Interviewer: The target is a bacterial DUF5615 domain-containing protein.

Target sequence: MTVLLDENIPRKLKWRLIERGIEVVTVPEREWAGVKNGELLRRAEDEFDVLLTMDQGIEHQRNIASQALGIVIVVAPNNEYETLLPLVPEMEVALRQVKTGTVVFVVA

Starting nanobody, numbered sequentially: QVQLQESGGGLVQAGGSLRLSCAVSGITVSDAYFYWYRQAPGKQRELVAIILSSGRTFYADSAKGRFTISRDNTKNTVYLQMDNLKPEDTAVYYCNADRRIAEYWGQGTQVTVSS

Backbone model:
Amino acid sequence: MTVLLDENIPRKLKWRLIERGIEVVTVPEREWAGVKNGELLRRAEDEFDVLLTMDQGIEHQRNIASQALGIVIVVAPNNEYETLLPLVPEMEVALRQVKTGTVVFVVA
Amino acid sequence: QVQLQESGGGLVQAGGSLRLSCAVSGITVSDAYFYWYRQAPGKQRELVAIILSSGRTFYADSAKGRFTISRDNTKNTVYLQMDNLKPEDTAVYYCNADRRIAEYWGQGTQVTVSS
Repeated sequence: MTVLLDENIPRKLKWRLIERGIEVVTVPEREWAGVKNGELLRRAEDEFDVLLTMDQGIEHQRNIASQALGIVIVVAPNNEYETLLPLVPEMEVALRQVKTGTVVFVVA
Repeated sequence: QVQLQESGGGLVQAGGSLRLSCAVSGITVSDAYFYWYRQAPGKQRELVAIILSSGRTFYADSAKGRFTISRDNTKNTVYLQMDNLKPEDTAVYYCNADRRIAEYWGQGTQVTVSS
């Protein structure tokens, strides 16, 4: 399983997820920074199993192509590393459980 | 200490092939993510390819179908096989490693593709 980490999640979280056995590539590493949600989903489903994001608008961008991709949406007061770090265990559970074409929420 | 040393660059005719090597010391190639980047004169450095610790690979659009990133765990070396080379592939190619909180870079190797 390989996860695409959206640019609104701090890069530091990448290695916290990798320590738990989840492979992660970030949007900026792929040189996809600034790509709009529809295009991001189209690119992601070709190469990744799951998108991890804080952009709740992603849920409304789904189409037939995005059904090849699982989506985990994190809902938190802000995107600071210290705010998101306690959620890493719940992110791991969601990432391992999410199914293609579905959305799972992780709420602080 | 982690060191990355690129080799295998040189001058090649368009349509030709080269294999770049990145010799790695100080870490095991299967314990990090490895990247090839390139930078042509006057341009920003750009991604070419990624190999994850699992061995899974990703490519920039300009490289897909022509370039292959790979590794040899027994030689602790990462490779970039470049086929069907074009003049626009002319650049300095860099090996890069990302491991935990640390990022490591090689010195680069020049690839020049003549028309």

All the structures and binding effects here are computed, not measured.

Does L52F/D98E make the nanobody bind less or more avidly than the starting design?

Designer: Much less avidly, by prediction. In the starting design, the binder's Leu52 in CDR2 packs against target Glu23 and Val25. Its Asp98 in CDR3 forms salt bridges with target Arg11 and Lys14 and a hydrogen bond with Trp15, although it sits near the like-charged Glu29. Both replacements are bigger and may crowd these sites, but the variant has no reliable modelled pose, so I can't blame either individually.

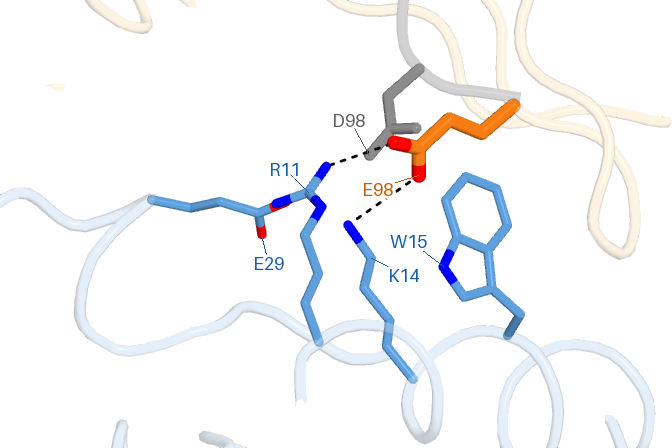
D98E beside target Arg11, Lys14, Trp15 and Glu29, with the old side chain gray, the new one orange and the target's residues blue. In every panel, a dashed line is a polar contact in that particular model; the text follows the consensus of the predictions, so the two can differ.

Interviewer: Rank Y35R/L52F/S54T against the starting design. Which binds more strongly?

Designer: The starting design, by a wide predicted margin. The binder's Tyr35 in CDR1 hydrogen-bonds to target Lys14 and Glu29, while its Ser54 in CDR2 holds target Glu23 through both backbone and side chain. Arginine would put a positive charge beside that lysine, and threonine adds a methyl group. Again no convincing pose emerges. L52F is common to both designs, which makes it suspect without proving anything.

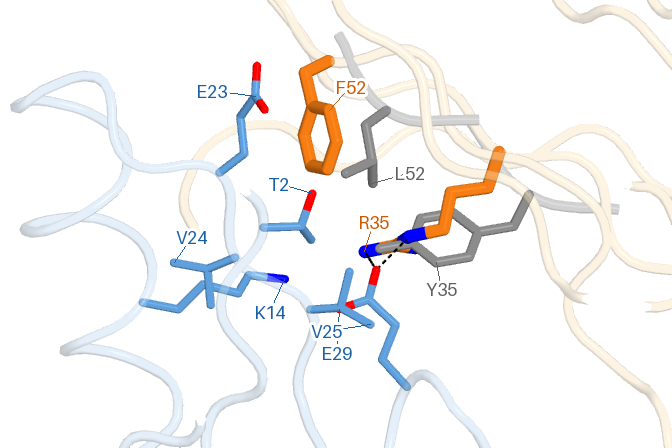
Y35R and L52F, with target residues including Lys14, Glu23, Val25 and Glu29.

Interviewer: Give me a call on Y59Q: keep, cut or indifferent?

Designer: Cut; predicted binding worsens. This CDR2 residue hydrogen-bonds to target Arg30 through its backbone, and glutamine does the same. What changes is the binder's framework Lys64, which loses its salt bridge to target Glu47, along with an unfavorable approach to Arg30. I infer that the tyrosine ring may help organize this edge of the binder.

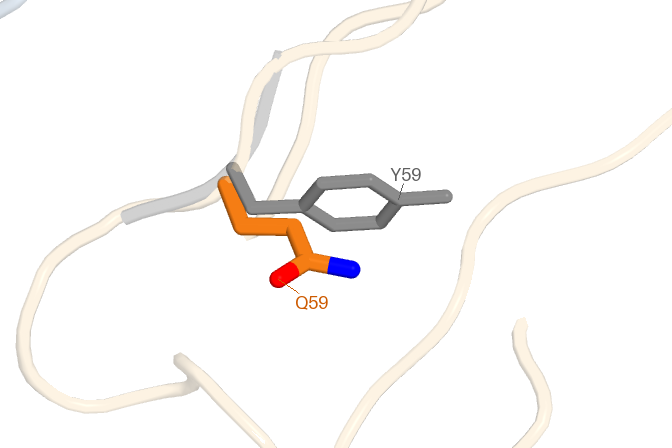
Y59Q, with no target residue near enough to be drawn.

Interviewer: Is the Y33N version a better binder than the starting design?

Designer: No, it's predicted to be poorer. The binder's Tyr33 in CDR1 lies against target Lys14 and Ile18 and hydrogen-bonds to the backbone of Val24. Tyrosine suits such a spot because it offers a broad nonpolar face with a polar tip. Asparagine only grazes these residues, and seems too short for either job.

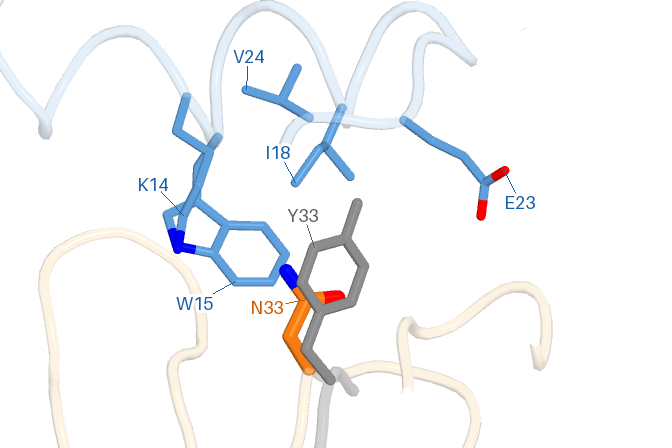
Y33N among target Lys14, Trp15, Ile18, Glu23 and Val24.

Interviewer: Would R56A/Y59V bind more weakly or more strongly?

Designer: More weakly, the prediction says. The binder's Arg56 in CDR2 hydrogen-bonds to target Thr2 and the backbone of Glu47, and alanine reaches neither. Val59 keeps the backbone bond to target Arg30. The binder's Tyr33 and Ser54 gain contacts with target Glu23, apparently without compensating. Losing the long hydrogen-bond donor is a plausible cost, but replacing Tyr59 could contribute too.

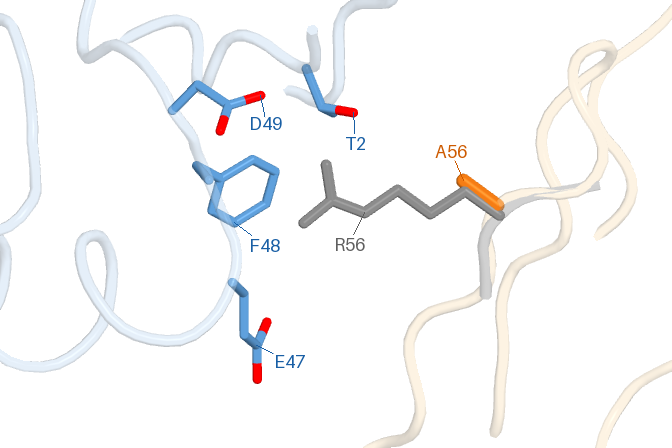
R56A near target Thr2, Glu47, Phe48 and Asp49.

Interviewer: Does S54H/F58K bind less or more avidly?

Designer: Far less avidly in the prediction, with no trustworthy pose. The binder's Phe58 in CDR2 normally rests on target Val25, Glu47 and Phe48, a largely nonpolar patch that should suit a ring better than a charged lysine. Histidine, meanwhile, puts bulk where the small Ser54 bonds to target Glu23. Either mutation could be responsible.

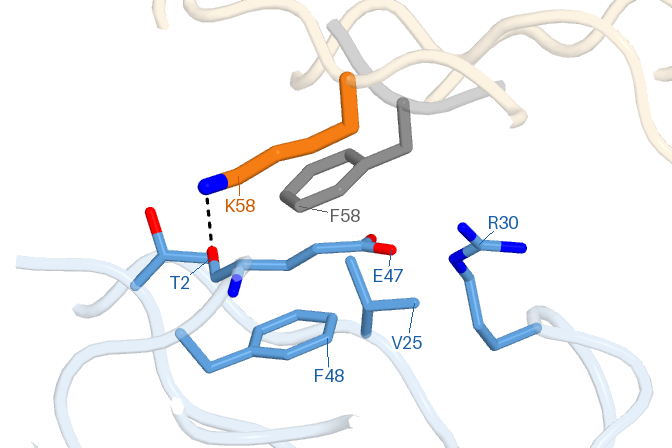
F58K with target Thr2, Val25, Arg30, Glu47 and Phe48.

Interviewer: How does D98S/R99K rank against the starting design?

Designer: The starting design is predicted to bind more strongly. Serine at binder position 98 gives up the salt bridges to target Arg11 and Lys14 and the hydrogen bond to Trp15, leaving only glancing contact. Next door in CDR3, lysine brushes target Trp15 just as arginine does. The shortened reach at 98 is the likelier cause, though it isn't isolated.

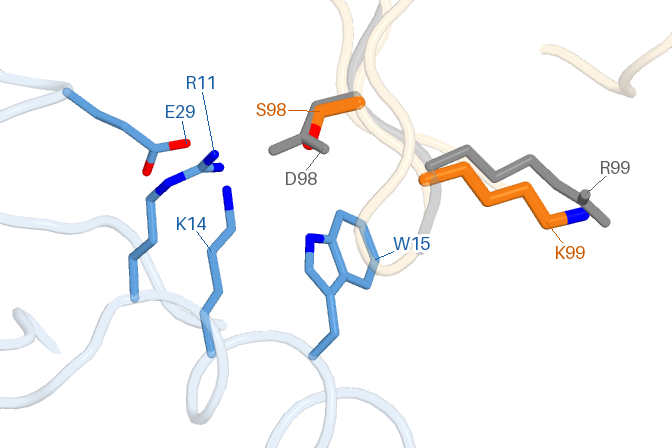
D98S and R99K near target Arg11, Lys14, Trp15 and Glu29.

Interviewer: What's your call on R56K/R99D?

Designer: Keep; predicted binding improves, making this the best design so far. The binder's Lys56 preserves the hydrogen bonds to target Thr2 and the Glu47 backbone. Asp99 makes a backbone hydrogen bond to target Trp15, while binder Arg100 trades its own bond to that tryptophan for packing. Binder Tyr33 also settles against target Val24. An acidic residue may suit CDR3 because the target's helix here is rich in positive charge, but the two mutations share the credit.

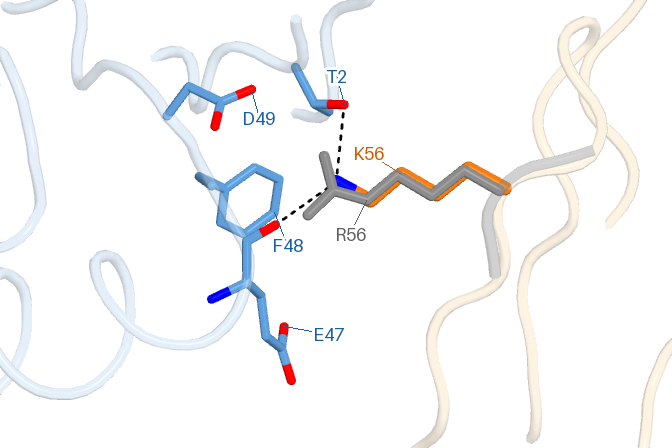
R56K beside target Thr2, Glu47, Phe48 and Asp49.

Interviewer: Is K56Y/Y59N a better binder than that new best design?

Designer: No, it's predicted to be much poorer. The binder's Tyr56 leans on target Thr2 but loses both of the lysine's hydrogen bonds. Asn59 retains the backbone bond to target Arg30, and binder Tyr33 gains one to target Glu23. Position 56 seems to favor a flexible, positively charged donor, although this design also removes the ring at 59.

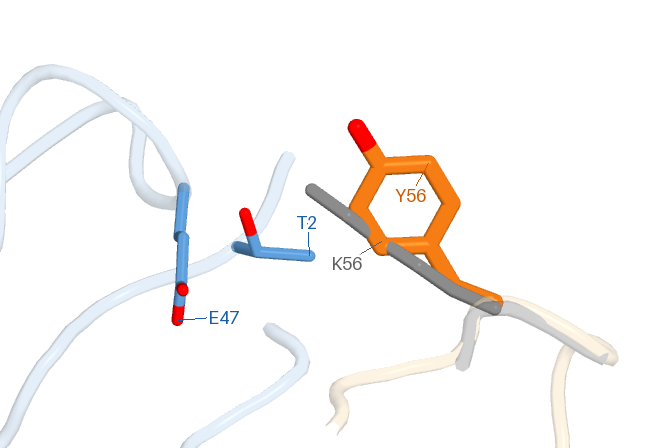
K56Y next to target Thr2 and Glu47.

Interviewer: Would S53D bind more weakly or more strongly than the best design so far?

Designer: More weakly, according to the prediction. The binder's Ser53 in CDR2 has only a slight contact with target Glu23, and aspartate has similarly slight ones with Trp15 and Ile18. The contacts don't really explain the drop. A negative charge may be unwelcome between a glutamate and two nonpolar side chains.

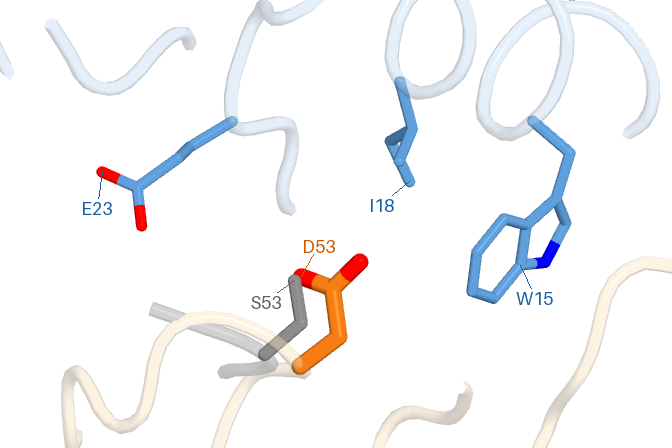
S53D near target Trp15, Ile18 and Glu23.

Interviewer: Does D31S/T57K/D98Q bind less or more avidly?

Designer: More avidly, by prediction, so all three mutations carry forward into the best design so far. The binder's Gln98 replaces the salt bridges with hydrogen bonds to target Arg11 and Lys14, still packs against Trp15, and now bonds to Glu29 too. A neutral amide can both donate and accept hydrogen bonds, so it can serve both charges without repelling the glutamate. That is my inference, since the mutations come together. Neither Ser31 in CDR1 nor Lys57 in CDR2 holds a lasting target contact, and binder Tyr33 loses its packing on target Val24.

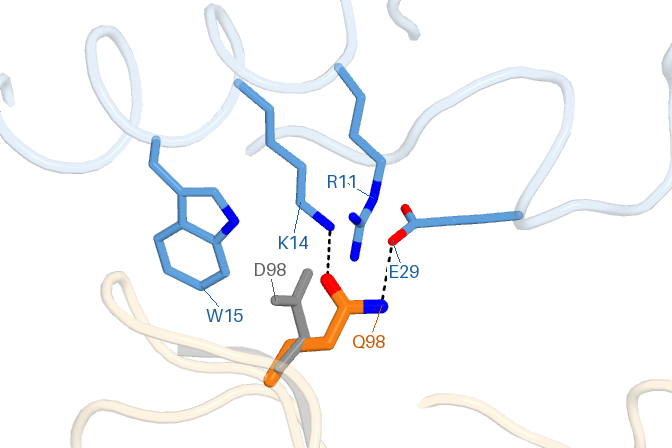
D98Q among target Arg11, Lys14, Trp15 and Glu29.

Interviewer: Rank Y33S/D99I against the best design so far.

Designer: The best design so far is far stronger in the prediction. Serine at binder position 33 loses the packing on target Lys14 and Ile18 and the bond to Val24. Ile99 drops what is only a light touch on target Trp15 in this comparison. Binder Ile101 takes over from Arg100 against that tryptophan, and framework Glu46 approaches the like-charged target Glu31. The missing ring is probably a large part of the loss.

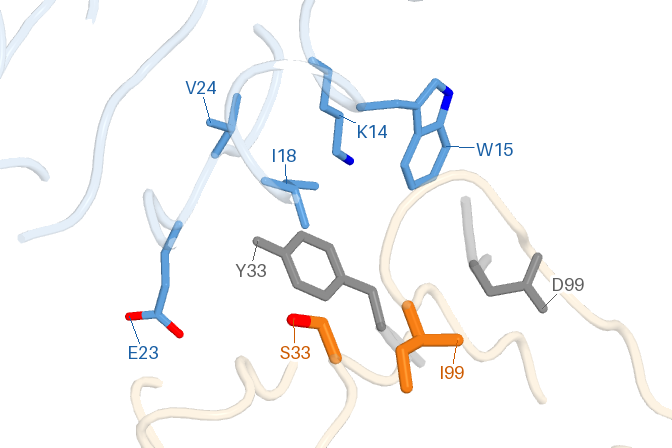
Y33S and D99I, with target Lys14, Trp15, Ile18, Glu23 and Val24.

Interviewer: Keep, cut or indifferent on Y33T?

Designer: Cut; predicted binding worsens sharply. The binder's Thr33 makes no stable contact with the target, and the damage spreads: binder Gln98 loses its bond to target Glu29, and Arg100 comes off target Trp15. Binder Glu46 again nears target Glu31. With asparagine, serine and threonine all falling short, Tyr33 looks like an anchor that also steadies CDR3.

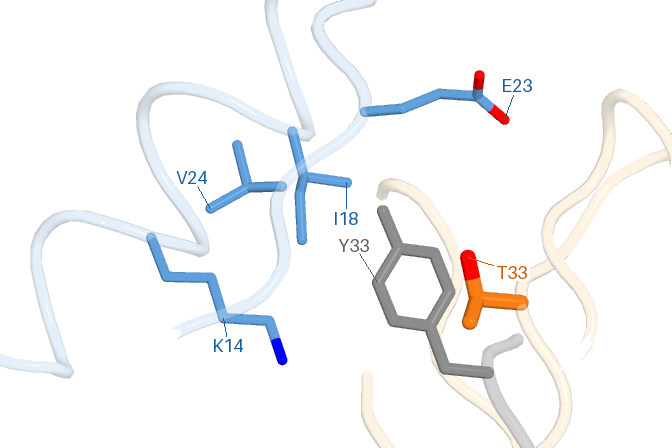
Y33T near target Lys14, Ile18, Glu23 and Val24.

Interviewer: Is the I50V version a better binder?

Designer: No, it's predicted to be far poorer. The binder's Ile50 in CDR2 only skims target Val25 and Glu29, and valine, one carbon smaller, loses even that. So small a contact change doesn't account for so large an effect. Isoleucine may fill space that supports the neighboring binding residues.

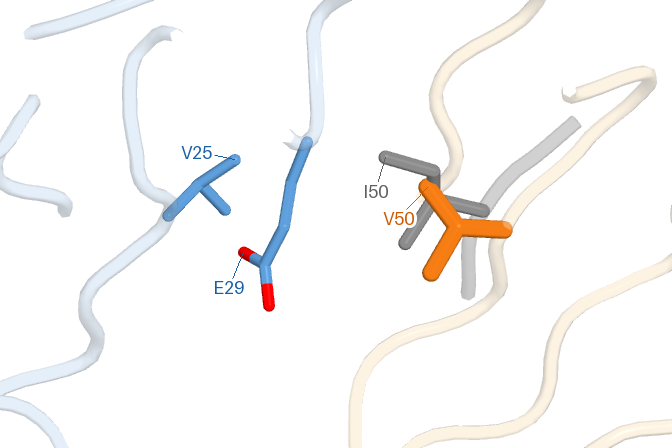
I50V beside target Val25 and Glu29.

Interviewer: Would S53L bind more weakly or more strongly?

Designer: More strongly, the prediction says, and it becomes the best design so far. Where serine hardly meets target Glu23, the binder's Leu53 hydrogen-bonds to it through the backbone. Binder Tyr33 also gains packing and a hydrogen bond with that glutamate. Leucine's side chain can't make such bonds, so I infer that it helps seat the loop. Its nonpolar character may also suit nearby target Trp15 and Ile18 better than aspartate's charge does.

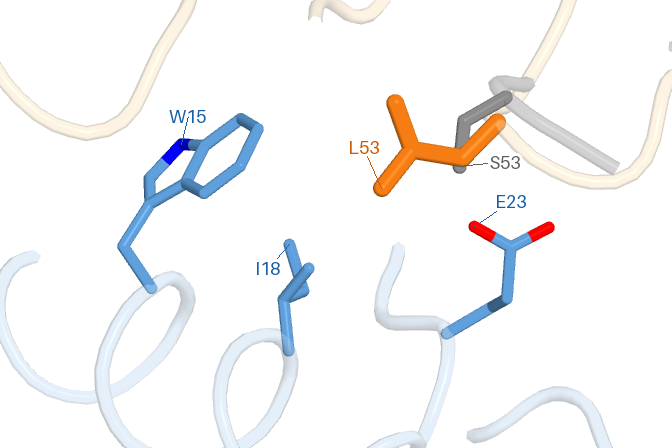
S53L with target Trp15, Ile18 and Glu23.

Interviewer: Does S54K/Q98V/D99S bind less or more avidly than that?

Designer: Much less avidly, as modelled. The binder's Lys54 keeps the backbone bond to target Glu23 and packs against it, but loses serine's side-chain bond. Val98 rests on target Trp15 yet can't reproduce glutamine's hydrogen bonds to Lys14, Trp15 and Glu29. Ser99 loses the backbone bond to Trp15, and binder Tyr33 stops packing there. Polar contacts vanish at every mutated site, so no single mutation takes the blame.

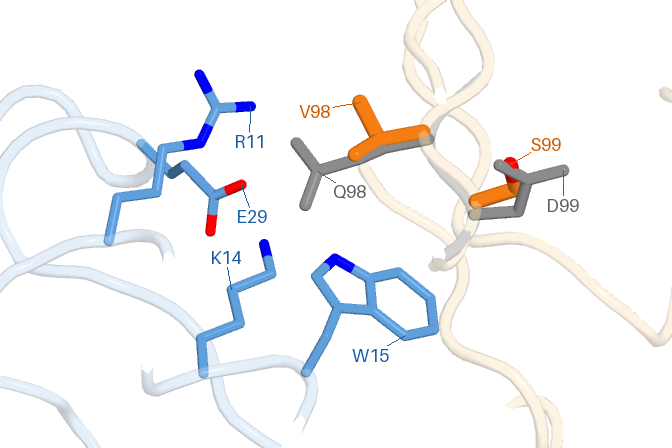
Q98V and D99S near target Arg11, Lys14, Trp15 and Glu29.

Interviewer: How does D99I alone rank against the best design so far?

Designer: The best design so far is predicted to bind more strongly. The binder's Ile99 loses the backbone hydrogen bond to target Trp15, and Arg100 picks one up instead, as in the starting design. Isoleucine has the same backbone groups as aspartate, so the side chain presumably acts through loop shape or charge.

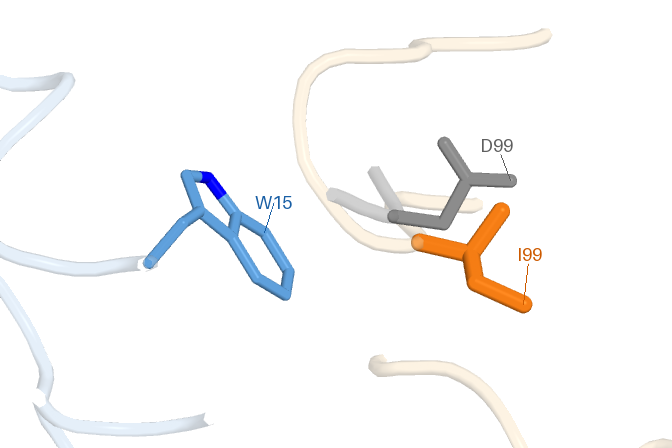
D99I beside target Trp15.

Interviewer: Which design comes out best overall?

Designer: The one carrying D31S/S53L/R56K/T57K/D98Q/R99D. It is predicted to bind far better than the starting design, with a confidently modelled interface.

Its sequence is: QVQLQESGGGLVQAGGSLRLSCAVSGITVSSAYFYWYRQAPGKQRELVAIILLSGKKFYADSAKGRFTISRDNTKNTVYLQMDNLKPEDTAVYYCNAQDRIAEYWGQGTQVTVSS

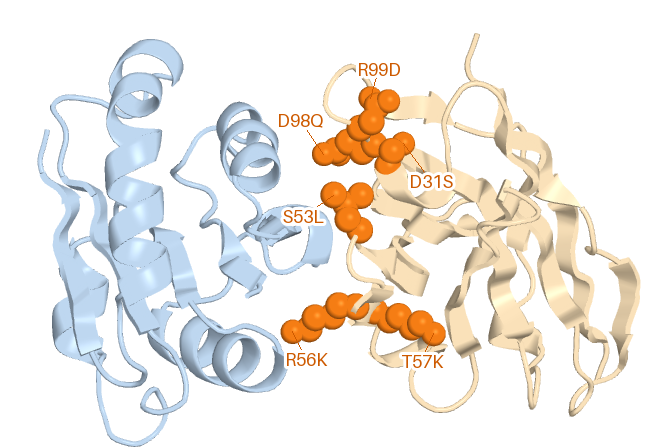
The final complex, with the target pale blue, the binder pale orange and the side chains that differ from the start as orange spheres.

Interviewer: What does this target want from a binder?

Designer: The predictions favor tyrosine at binder position 33, spanning target Lys14, Trp15, Ile18, Glu23 and Val24. In CDR3 they favor a neutral amide at 98, linking target Lys14, Trp15 and Glu29, and aspartate at 99, with Arg100 packing on Trp15 and pairing with target Glu19. In CDR2 they favor leucine at 53 and a long positive donor at 56 for target Thr2 and Glu47.

They also support keeping the binder's Ile50 and Tyr59, despite their modest side-chain contact. Tyr35, Leu52, Ser54 and Phe58 look worth preserving too, though they only change in combinations. From the framework, Leu47 holds target Glu31 and Lys64 pairs with target Glu47.

Avoid small side chains at binder position 33, trimming 50, aspartate at 53 and isoleucine at 99. More tentatively, avoid extra bulk at 52 and 54, a positive charge at 35 or 58, and side chains at 56 or 98 that can't maintain the hydrogen bonds.